The starting design is a nanobody against the [ribosomal protein bS18]-alanine N-acetyltransferase of Gammaproteobacteria. Its CDR3 loop pairs with a target strand, CDR2 meets neighbouring helices, and the framework cradles a loop.

Target sequence: MRQTQLWRLLEGERLVGHGVVQIILDEAHLLNITVKPENQGRGLGLTLLEHLMSRAYAASARECFLEVRDSNTGAFKLYERYGFNEIGRRRDYYPAVGGREDAVVMACTLVD

Starting nanobody: QVQLVESGGGLVQPGGSLRLSCAASGFTSGIHAMSWVRQAPGEGFEWVSSIARSGRIFDGDSAKGRFTTSRDDAKNTLYLQMSNLQPEDTGVYYCATLTLYSSDGLYLSWGQGTQVTVSS

Structure prediction before any mutation:
């Protein structure tokens, strides 16, 4: 069974971020987590990530996977802090200025 | 509407301690994730720590080894025990939470903040 969840983060009526997770059987795939630049630095990425993982667990996922640009050290730090570990790389996965860039593949065991 | 009220700030000498509280009310359901965020004069916001719905604690770099985050689930009150305070810890400390707004939406709520001043 497959589902995709989109979660919007609001402050008043303003959209300040969002996240997308896809669940397929016992696996979750974090497709996107975004906090608008003017709202960064306040821990909102981590808080939204925690929410997404909680919802994935409630939907019967027990592991989560993601890909992140090799150059995106902020996102990598966020994921590592939550408990994701690097499990591999995909060479030239992302388009980039002047060519392509690797993806770092990360995984985390989900718990209640 | 969720309401957050911080307290416990004040003036302390370097090396001192303070305990901040954030009383939360107006939740439509049980325990929620909560965070401490601070802002020094003339600077942007800095995340300090978070506690998940599960009780799992995440510390920012400034909190590690010196600050302890906890929550009294029965009272929906978040605490920050700060020790060995230094002048660079001076700022307004805010409490924040995410609460369910709809089947796919979350509200971010903030308190008014409490002032911490570390000065001899």
């Amino acid at each position: 069974m497959r589902q995709t969840q989109l979660w919007r983060l609001l402050e008043g009526e303003r959209l300040v971020g969002h996240g997308v997770v896809q669940i397929i059987l016992d696996e979750a795939h974090l497709l996107n987590i975004t906090v608008k630049p003017e709202n960064q630095g306040r821990g909102l990425g981590l808080t939204l990530l925690e929410h997404l993982m909680s919802r994935a667990y409630a939907a019967s996922a027990r592991e989560c996977f993601l890909e992140v640009r090799d150059s995106n050290t902020g996102a990598f730090k966020l994921y590592e802090r939550y408990g994701f570990n690097e499990i591999g790389r995909r060479r030239d996965y992302y388009p980039a200025v002047g060519g392509r860039e690797d993806a770092v593949v990360m995984a985390c065991t989900l718990v209640d | 509407q969720v309401q957050l009220v911080e307290s416990g700030g004040g003036l302390v000498q370097p090396g001192g301690s303070l305990r901040l509280s954030c009383a939360a009310s107006g939740f439509t359901s049980g325990i929620h994730a909560m965070s401490w965020v601070r802002q020094a004069p003339g600077e942007g916001f800095e995340w300090v720590s978070s506690i998940a719905r599960s009780g799992r604690i995440f510390d920012g770099d400034s909190a590690k080894g010196r600050f302890t985050t906890s929550r009294d689930d029965a009272k929906n009150t978040l605490y920050l025990q700060m020790s060995n305070l230094q002048p660079e810890d001076t700022g307004v400390y805010y409490c924040a939470t995410l609460t369910l707004y709809s089947s796919d939406g979350l509200y971010l709520s903030w308190g008014q903040g409490t002032q911490v001043t570390v000065s001899s």

Numbering is sequential along each chain, not an antibody scheme, and residues belong to the binder unless marked as the target's. D104, L106 and L108 form backbone hydrogen bonds with target R8 and L10. R56 and F58 reach target Y82, while V37, F45, W47 and W110 surround target R42.

All structures and outcomes here are computed, and none is confirmed by experiment. Each round modifies the running best and is compared with it.

## Round 1: F58L

In CDR2, F58 rests against target L46 and Y82. What does F58L do?

Prediction: It ranks worse. Leucine keeps both neighbours, but probably covers this helical surface less fully than an aromatic ring.

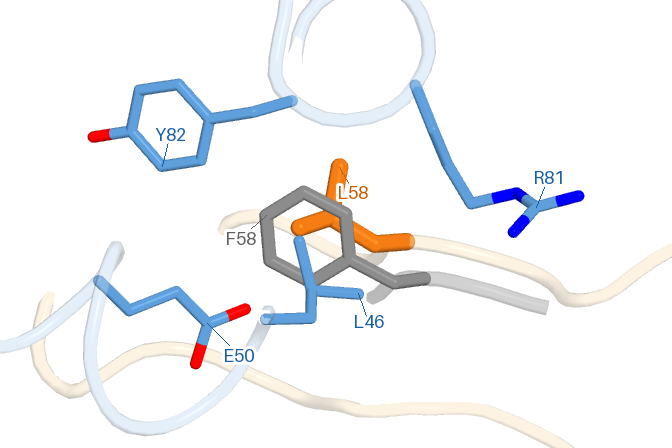
F58L, with the old side chain gray, the new one orange, and target L46, E50, R81 and Y82 blue. Each close-up shows one of several predicted models, with close polar atoms joined by dashes; only those that persist from model to model count as bonds in the text.

## Round 2: G105S

G105 in CDR3 only grazes target W7 and R8. How does G105S fare?

Prediction: It comes out ahead and joins the running best. Serine makes little contact itself, but Y107 gains a hydrogen bond to the target's G12 backbone. Replacing flexible glycine may steady the loop.

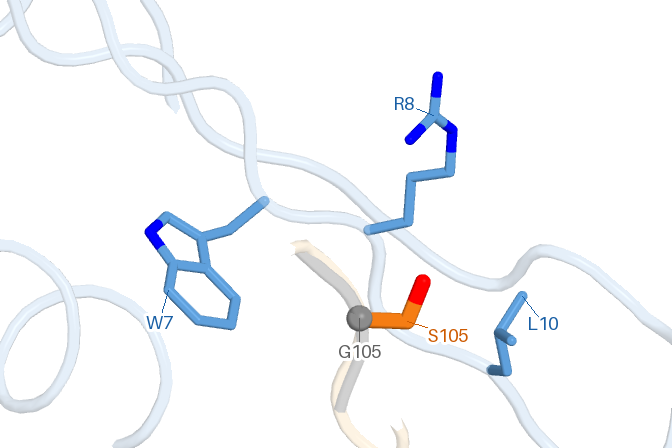
G105S with target W7, R8 and L10.

## Round 3: Y101L and L106A

In CDR3, Y101 touches target L10, and L106 lies against target W7 and H51. What follows from Y101L with L106A?

Prediction: Predicted binding is weaker. L101 hardly reaches target L10, and A106 keeps its backbone bonds but loses target W7. Either loss of nonpolar contact could be responsible.

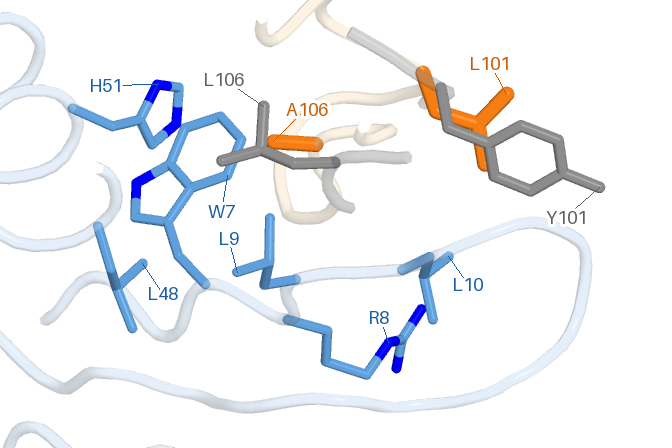
L106A and Y101L with target W7, R8, L9, L10, L48 and H51.

## Round 4: S35K and R56L

S35 in CDR1 brushes target T47, and R56 in CDR2 hydrogen-bonds to the target's Y82 backbone. What about S35K with R56L?

Prediction: The pair ranks far worse. K35 bonds to the target's T47 and R42 backbone, but L56 loses arginine's bond, and D61 loses its salt bridge to target R81. The losses seem to outweigh the gains.

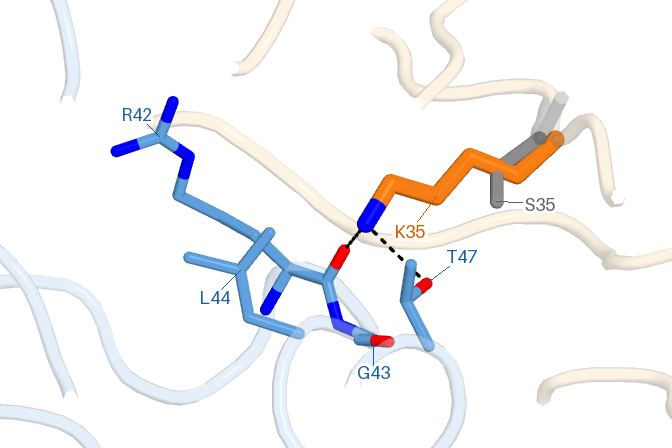
S35K with target R42, G43, L44 and T47.

## Round 5: S105H

S105 lightly touches target W7, R8 and L10. What does S105H do?

Prediction: The ranking is about level, and serine stays. Histidine lies against target R8 and L10, while Y107 loses its bond to target G12, perhaps an even trade.

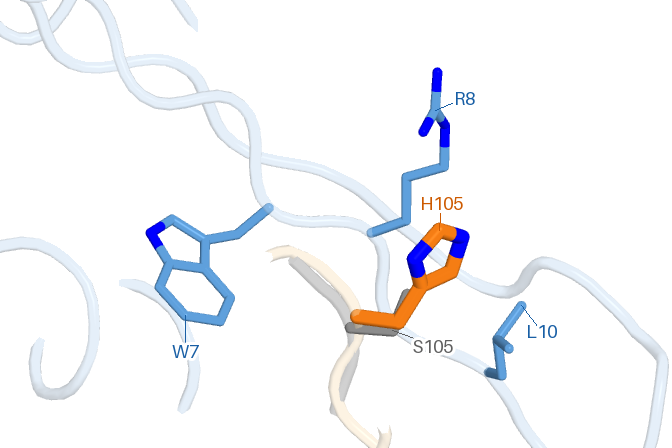
S105H with target W7, R8 and L10.

## Round 6: R56V and D104E

R56 bonds to target Y82, and D104 in CDR3 forms a salt bridge with target R8. How do R56V and D104E fare together?

Prediction: They come out far behind. Valine touches target R81 but cannot replace the hydrogen bond. The longer E104 keeps its backbone pairing yet loses the salt bridge. Both losses may matter.

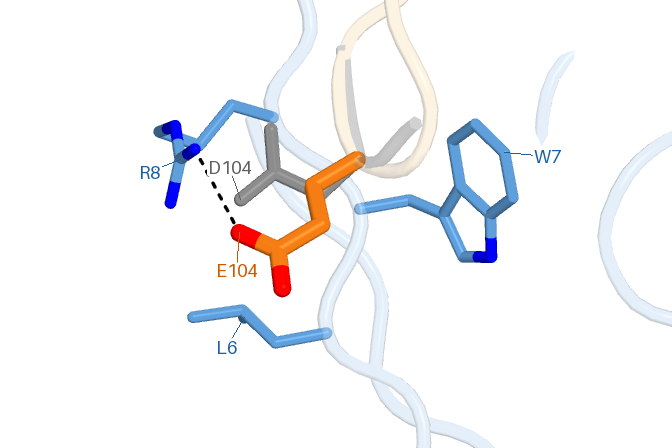
D104E with target L6, W7 and R8.

## Round 7: R56M

What happens when R56M alone replaces the arginine that bonds to the target's Y82 backbone?

Prediction: Modelled binding is much weaker. Methionine only skims target R81, which loses its contacts with W47 and D61. Length alone apparently cannot replace arginine's charged, hydrogen-donating tip.

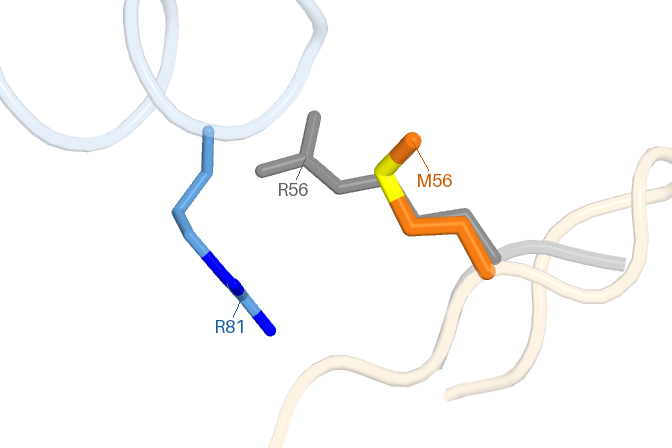
R56M with target R81, the old binder laid onto the new pose.

## Round 8: A52Y and Y107E

A52 in CDR2 touches target E50. Y107 in CDR3 contacts target L10 and G12, bonding to the latter's backbone. What do A52Y and Y107E do?

Prediction: The pair ranks better, and both are carried forward. Y52 lies against target T47 and E50 and hydrogen-bonds to the threonine, while E107 retains only the bond to target G12. Fuller coverage of the helix may help, though neither substitution is tested alone.

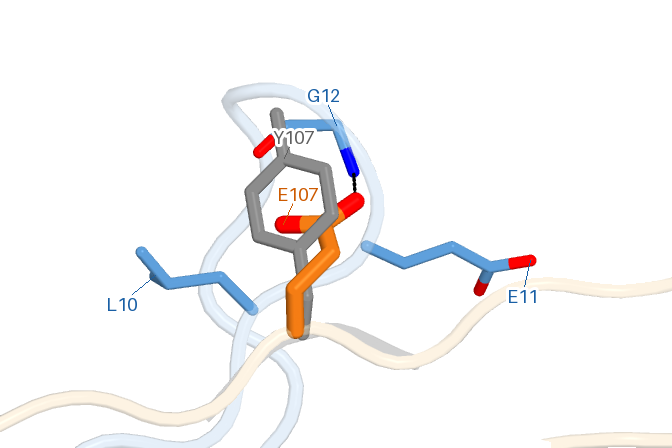
Y107E with target L10, E11 and G12.

## Round 9: L98P and S105D

In CDR3, L98 meets target T47, and S105 now rests on target R8 and L10. What comes of L98P with S105D?

Prediction: They are predicted to destabilize the complex greatly. D105 gains a salt bridge to target R8 as D104 loses its own. Proline still touches target T47 but may strain the loop's base; the two effects cannot be separated.

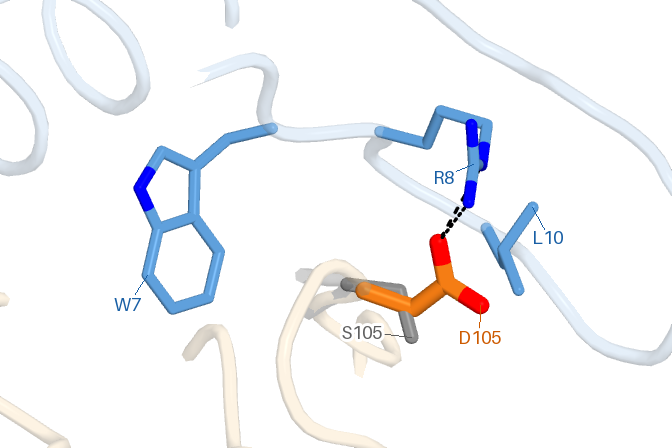
S105D with target W7, R8 and L10.

## Round 10: L100F

L100 in CDR3 leans on target W7. How does L100F compare?

Prediction: It comes out behind. The ring keeps target W7 and adds target H51, so the contacts do not explain the result.

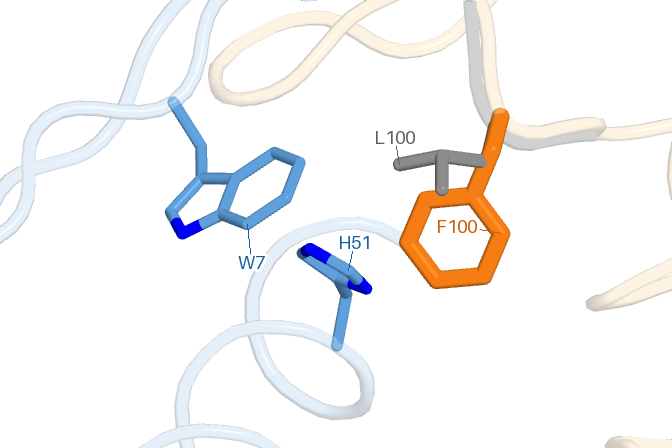
L100F with target W7 and H51.

## Round 11: F58Q and S102A

F58 now covers target L46, R81 and Y82, while S102 in CDR3 grazes target W7. What about F58Q with S102A?

Prediction: This variant ranks worse. Glutamine bonds to the target's R81 backbone but leaves target Y82, and A102 has no lasting contact. Losing the ring may hurt, as in round 1, although alanine could contribute.

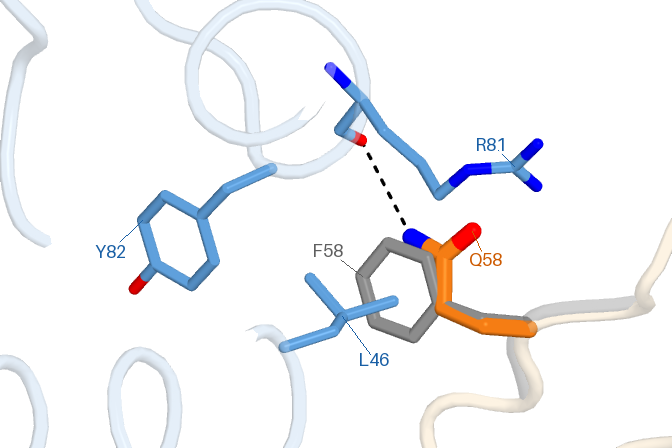
F58Q with target L46, R81 and Y82.

## Round 12: S105Y

S105 sits against target R8 and L10. What does S105Y change?

Prediction: Computed binding is weaker. The bulkier tyrosine touches the same two residues, leaving no clear cause in the contacts.

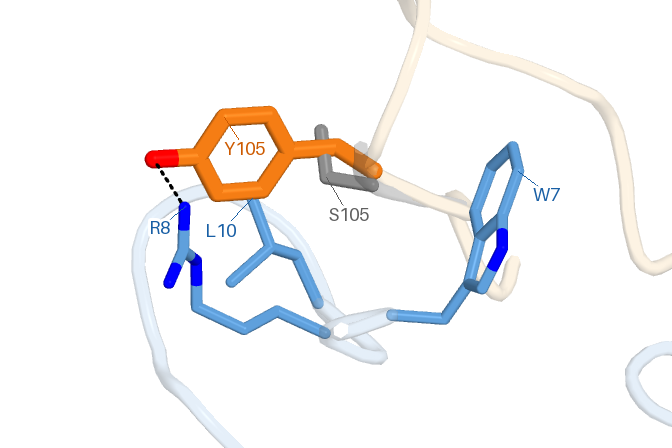
S105Y with target W7, R8 and L10.

## Round 13: F58D and L108D

F58 contacts target L46, R81 and Y82, and the L108 side chain in CDR3 meets target L44. How do F58D and L108D fare?

Prediction: They rank far worse, and the binder cannot be placed reliably. Putting charges against two largely nonpolar patches is probably costly.

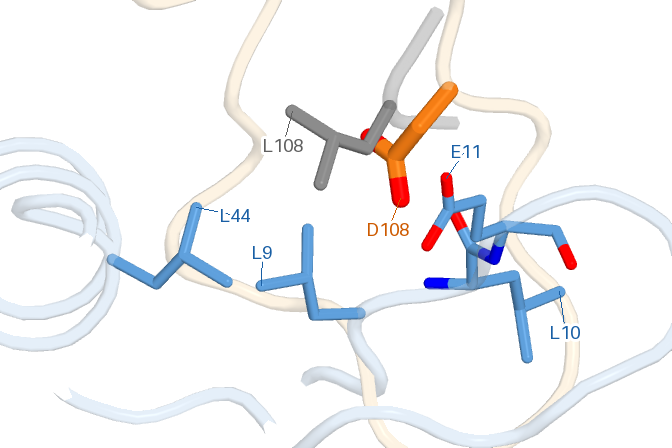
L108D with target L9, L10, E11 and L44, the variant laid onto the earlier design's pose.

## Round 14: L106R

L106 pairs with the target strand and touches target W7 and H51. What follows from L106R?

Prediction: It falls far behind, with no dependable binding geometry. A long, charged side chain likely fits poorly where leucine nestles between strand and helix.

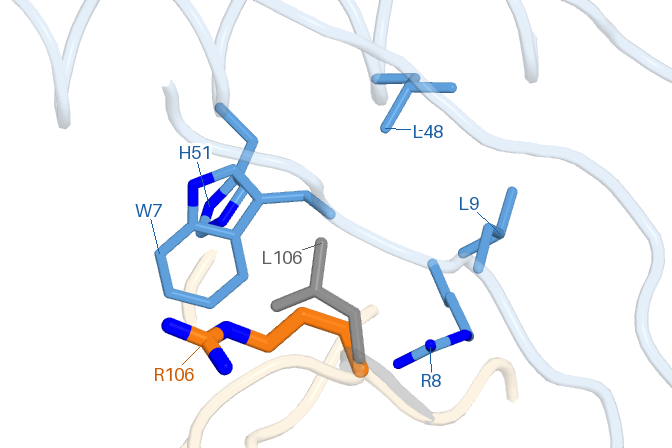
L106R with target W7, R8, L9, L48 and H51.

## Round 15: S102P

S102 scarcely reaches target W7. What does S102P do?

Prediction: It is predicted to destabilize the complex. Proline makes no steady contact, Y101 leaves target L10, and S105 leaves target R8. The rigid ring may reshape CDR3.

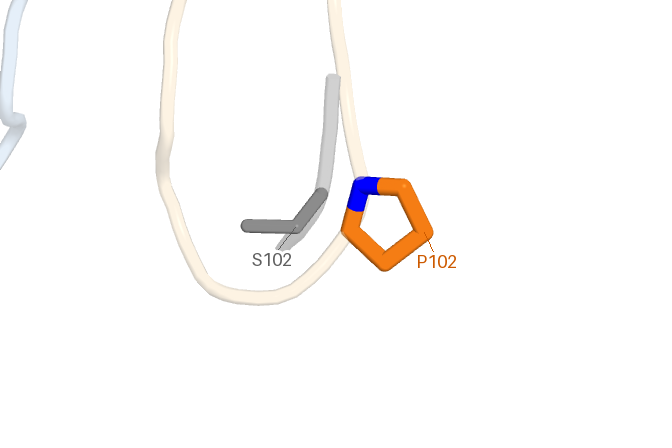
S102P, with no target residue close enough to draw.

## Round 16: S102W

From the same faint contact with target W7, how does S102W fare?

Prediction: It ranks worse. Tryptophan finds no stable partner, S105 leaves target R8, and W110 no longer lies against target E11. Serine may suit the loop's shape and exposure better.

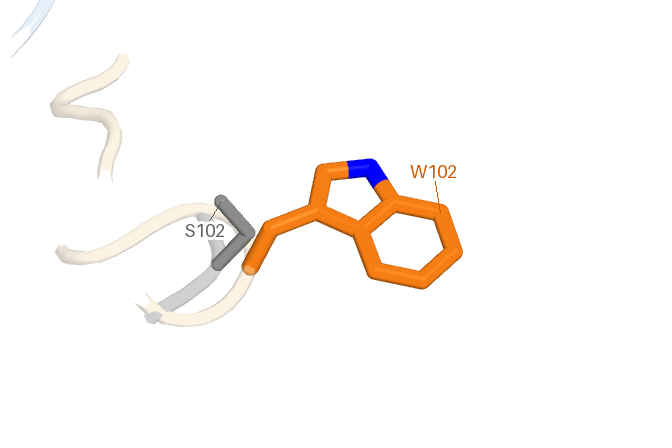
S102W, with no target residue near enough to show.

## Round 17: S105V and L106W

S105 touches target R8 and L10, and L106 meets target W7 and H51. What comes of S105V with L106W?

Prediction: Expected binding is much weaker. Those contacts persist and W106 hydrogen-bonds to target H51, but Y101 loses target L10 and E107 its bond to target G12. The added bulk may displace the loop.

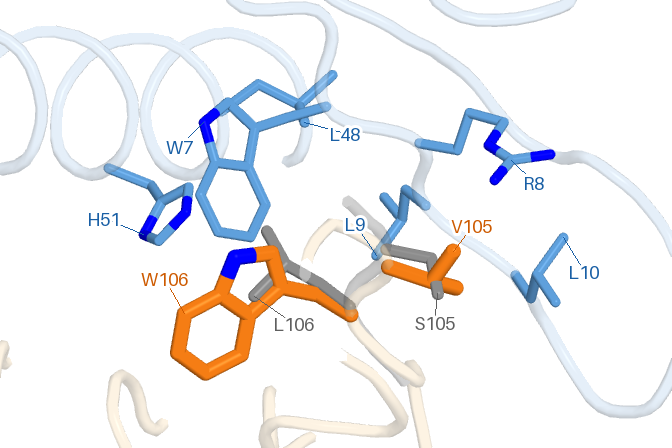
L106W and S105V with target W7, R8, L9, L10, L48 and H51.

## Round 18: A33T

A33 in CDR1 brushes target T47. What does A33T change?

Prediction: It comes out behind. T33 presses against target T47, while Y52 loses its hydrogen bond there, suggesting crowding.

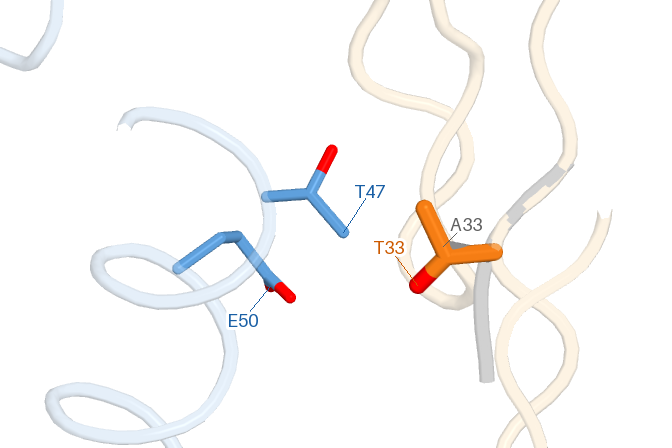
A33T with target T47 and E50.

## Round 19: L98V

L98, at the base of CDR3, touches target T47. How does L98V compare?

Prediction: Predicted binding is stronger, and the substitution is kept. Valine contacts target L9 and T47, Y52 gains target L46, and L106 regains target L9, although W110 loses target E11. The shorter side chain may let the surfaces settle closer.

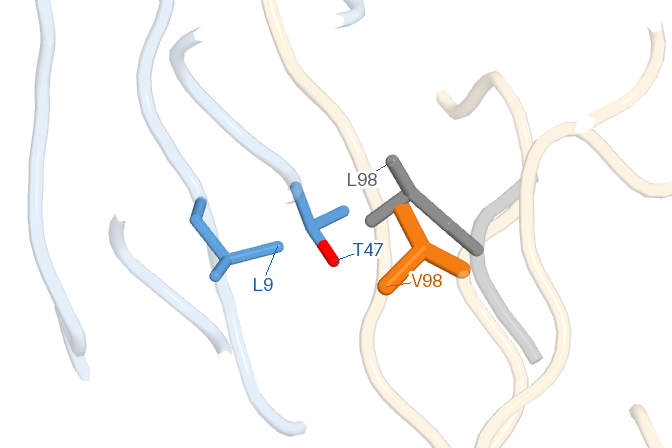
L98V with target L9 and T47.

## The resulting design

The overall best carries A52Y, L98V, G105S and Y107E. It ranks far better than the start, with a confidently predicted interface.

Final nanobody: QVQLVESGGGLVQPGGSLRLSCAASGFTSGIHAMSWVRQAPGEGFEWVSSIYRSGRIFDGDSAKGRFTTSRDDAKNTLYLQMSNLQPEDTGVYYCATVTLYSSDSLELSWGQGTQVTVSS

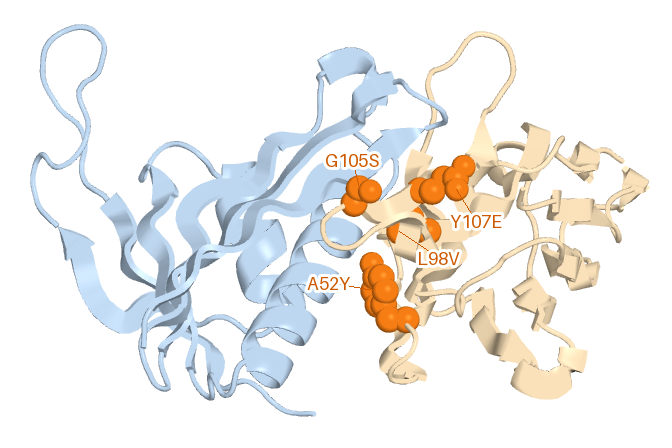
The whole final complex, with the target pale blue, the binder pale orange, and side chains that differ from the start as orange spheres.

## What does this target want from a binder?

Along the strand, the predictions favor backbone pairing through D104, L106 and L108, with aspartate bridging to target R8. They prefer moderately sized aliphatic side chains nearby: valine at 98 and leucine at 100, 106 and probably 108. Serine suits 102 and 105, with histidine tolerated at the latter.

On the helices, they favor arginine at 56 to reach the target's Y82 backbone and phenylalanine at 58 over target L46 and Y82. Y52 against target T47 is supported only together with E107. The framework around target R42 also carries the interface, but goes unvaried.

The predictions discourage nonpolar replacements for R56, arginine at 106, paired aspartates at 58 and 108, and the CDR3 prolines tried. Extra bulk at 33, 100 or 102 also ranks worse, even where it adds contact.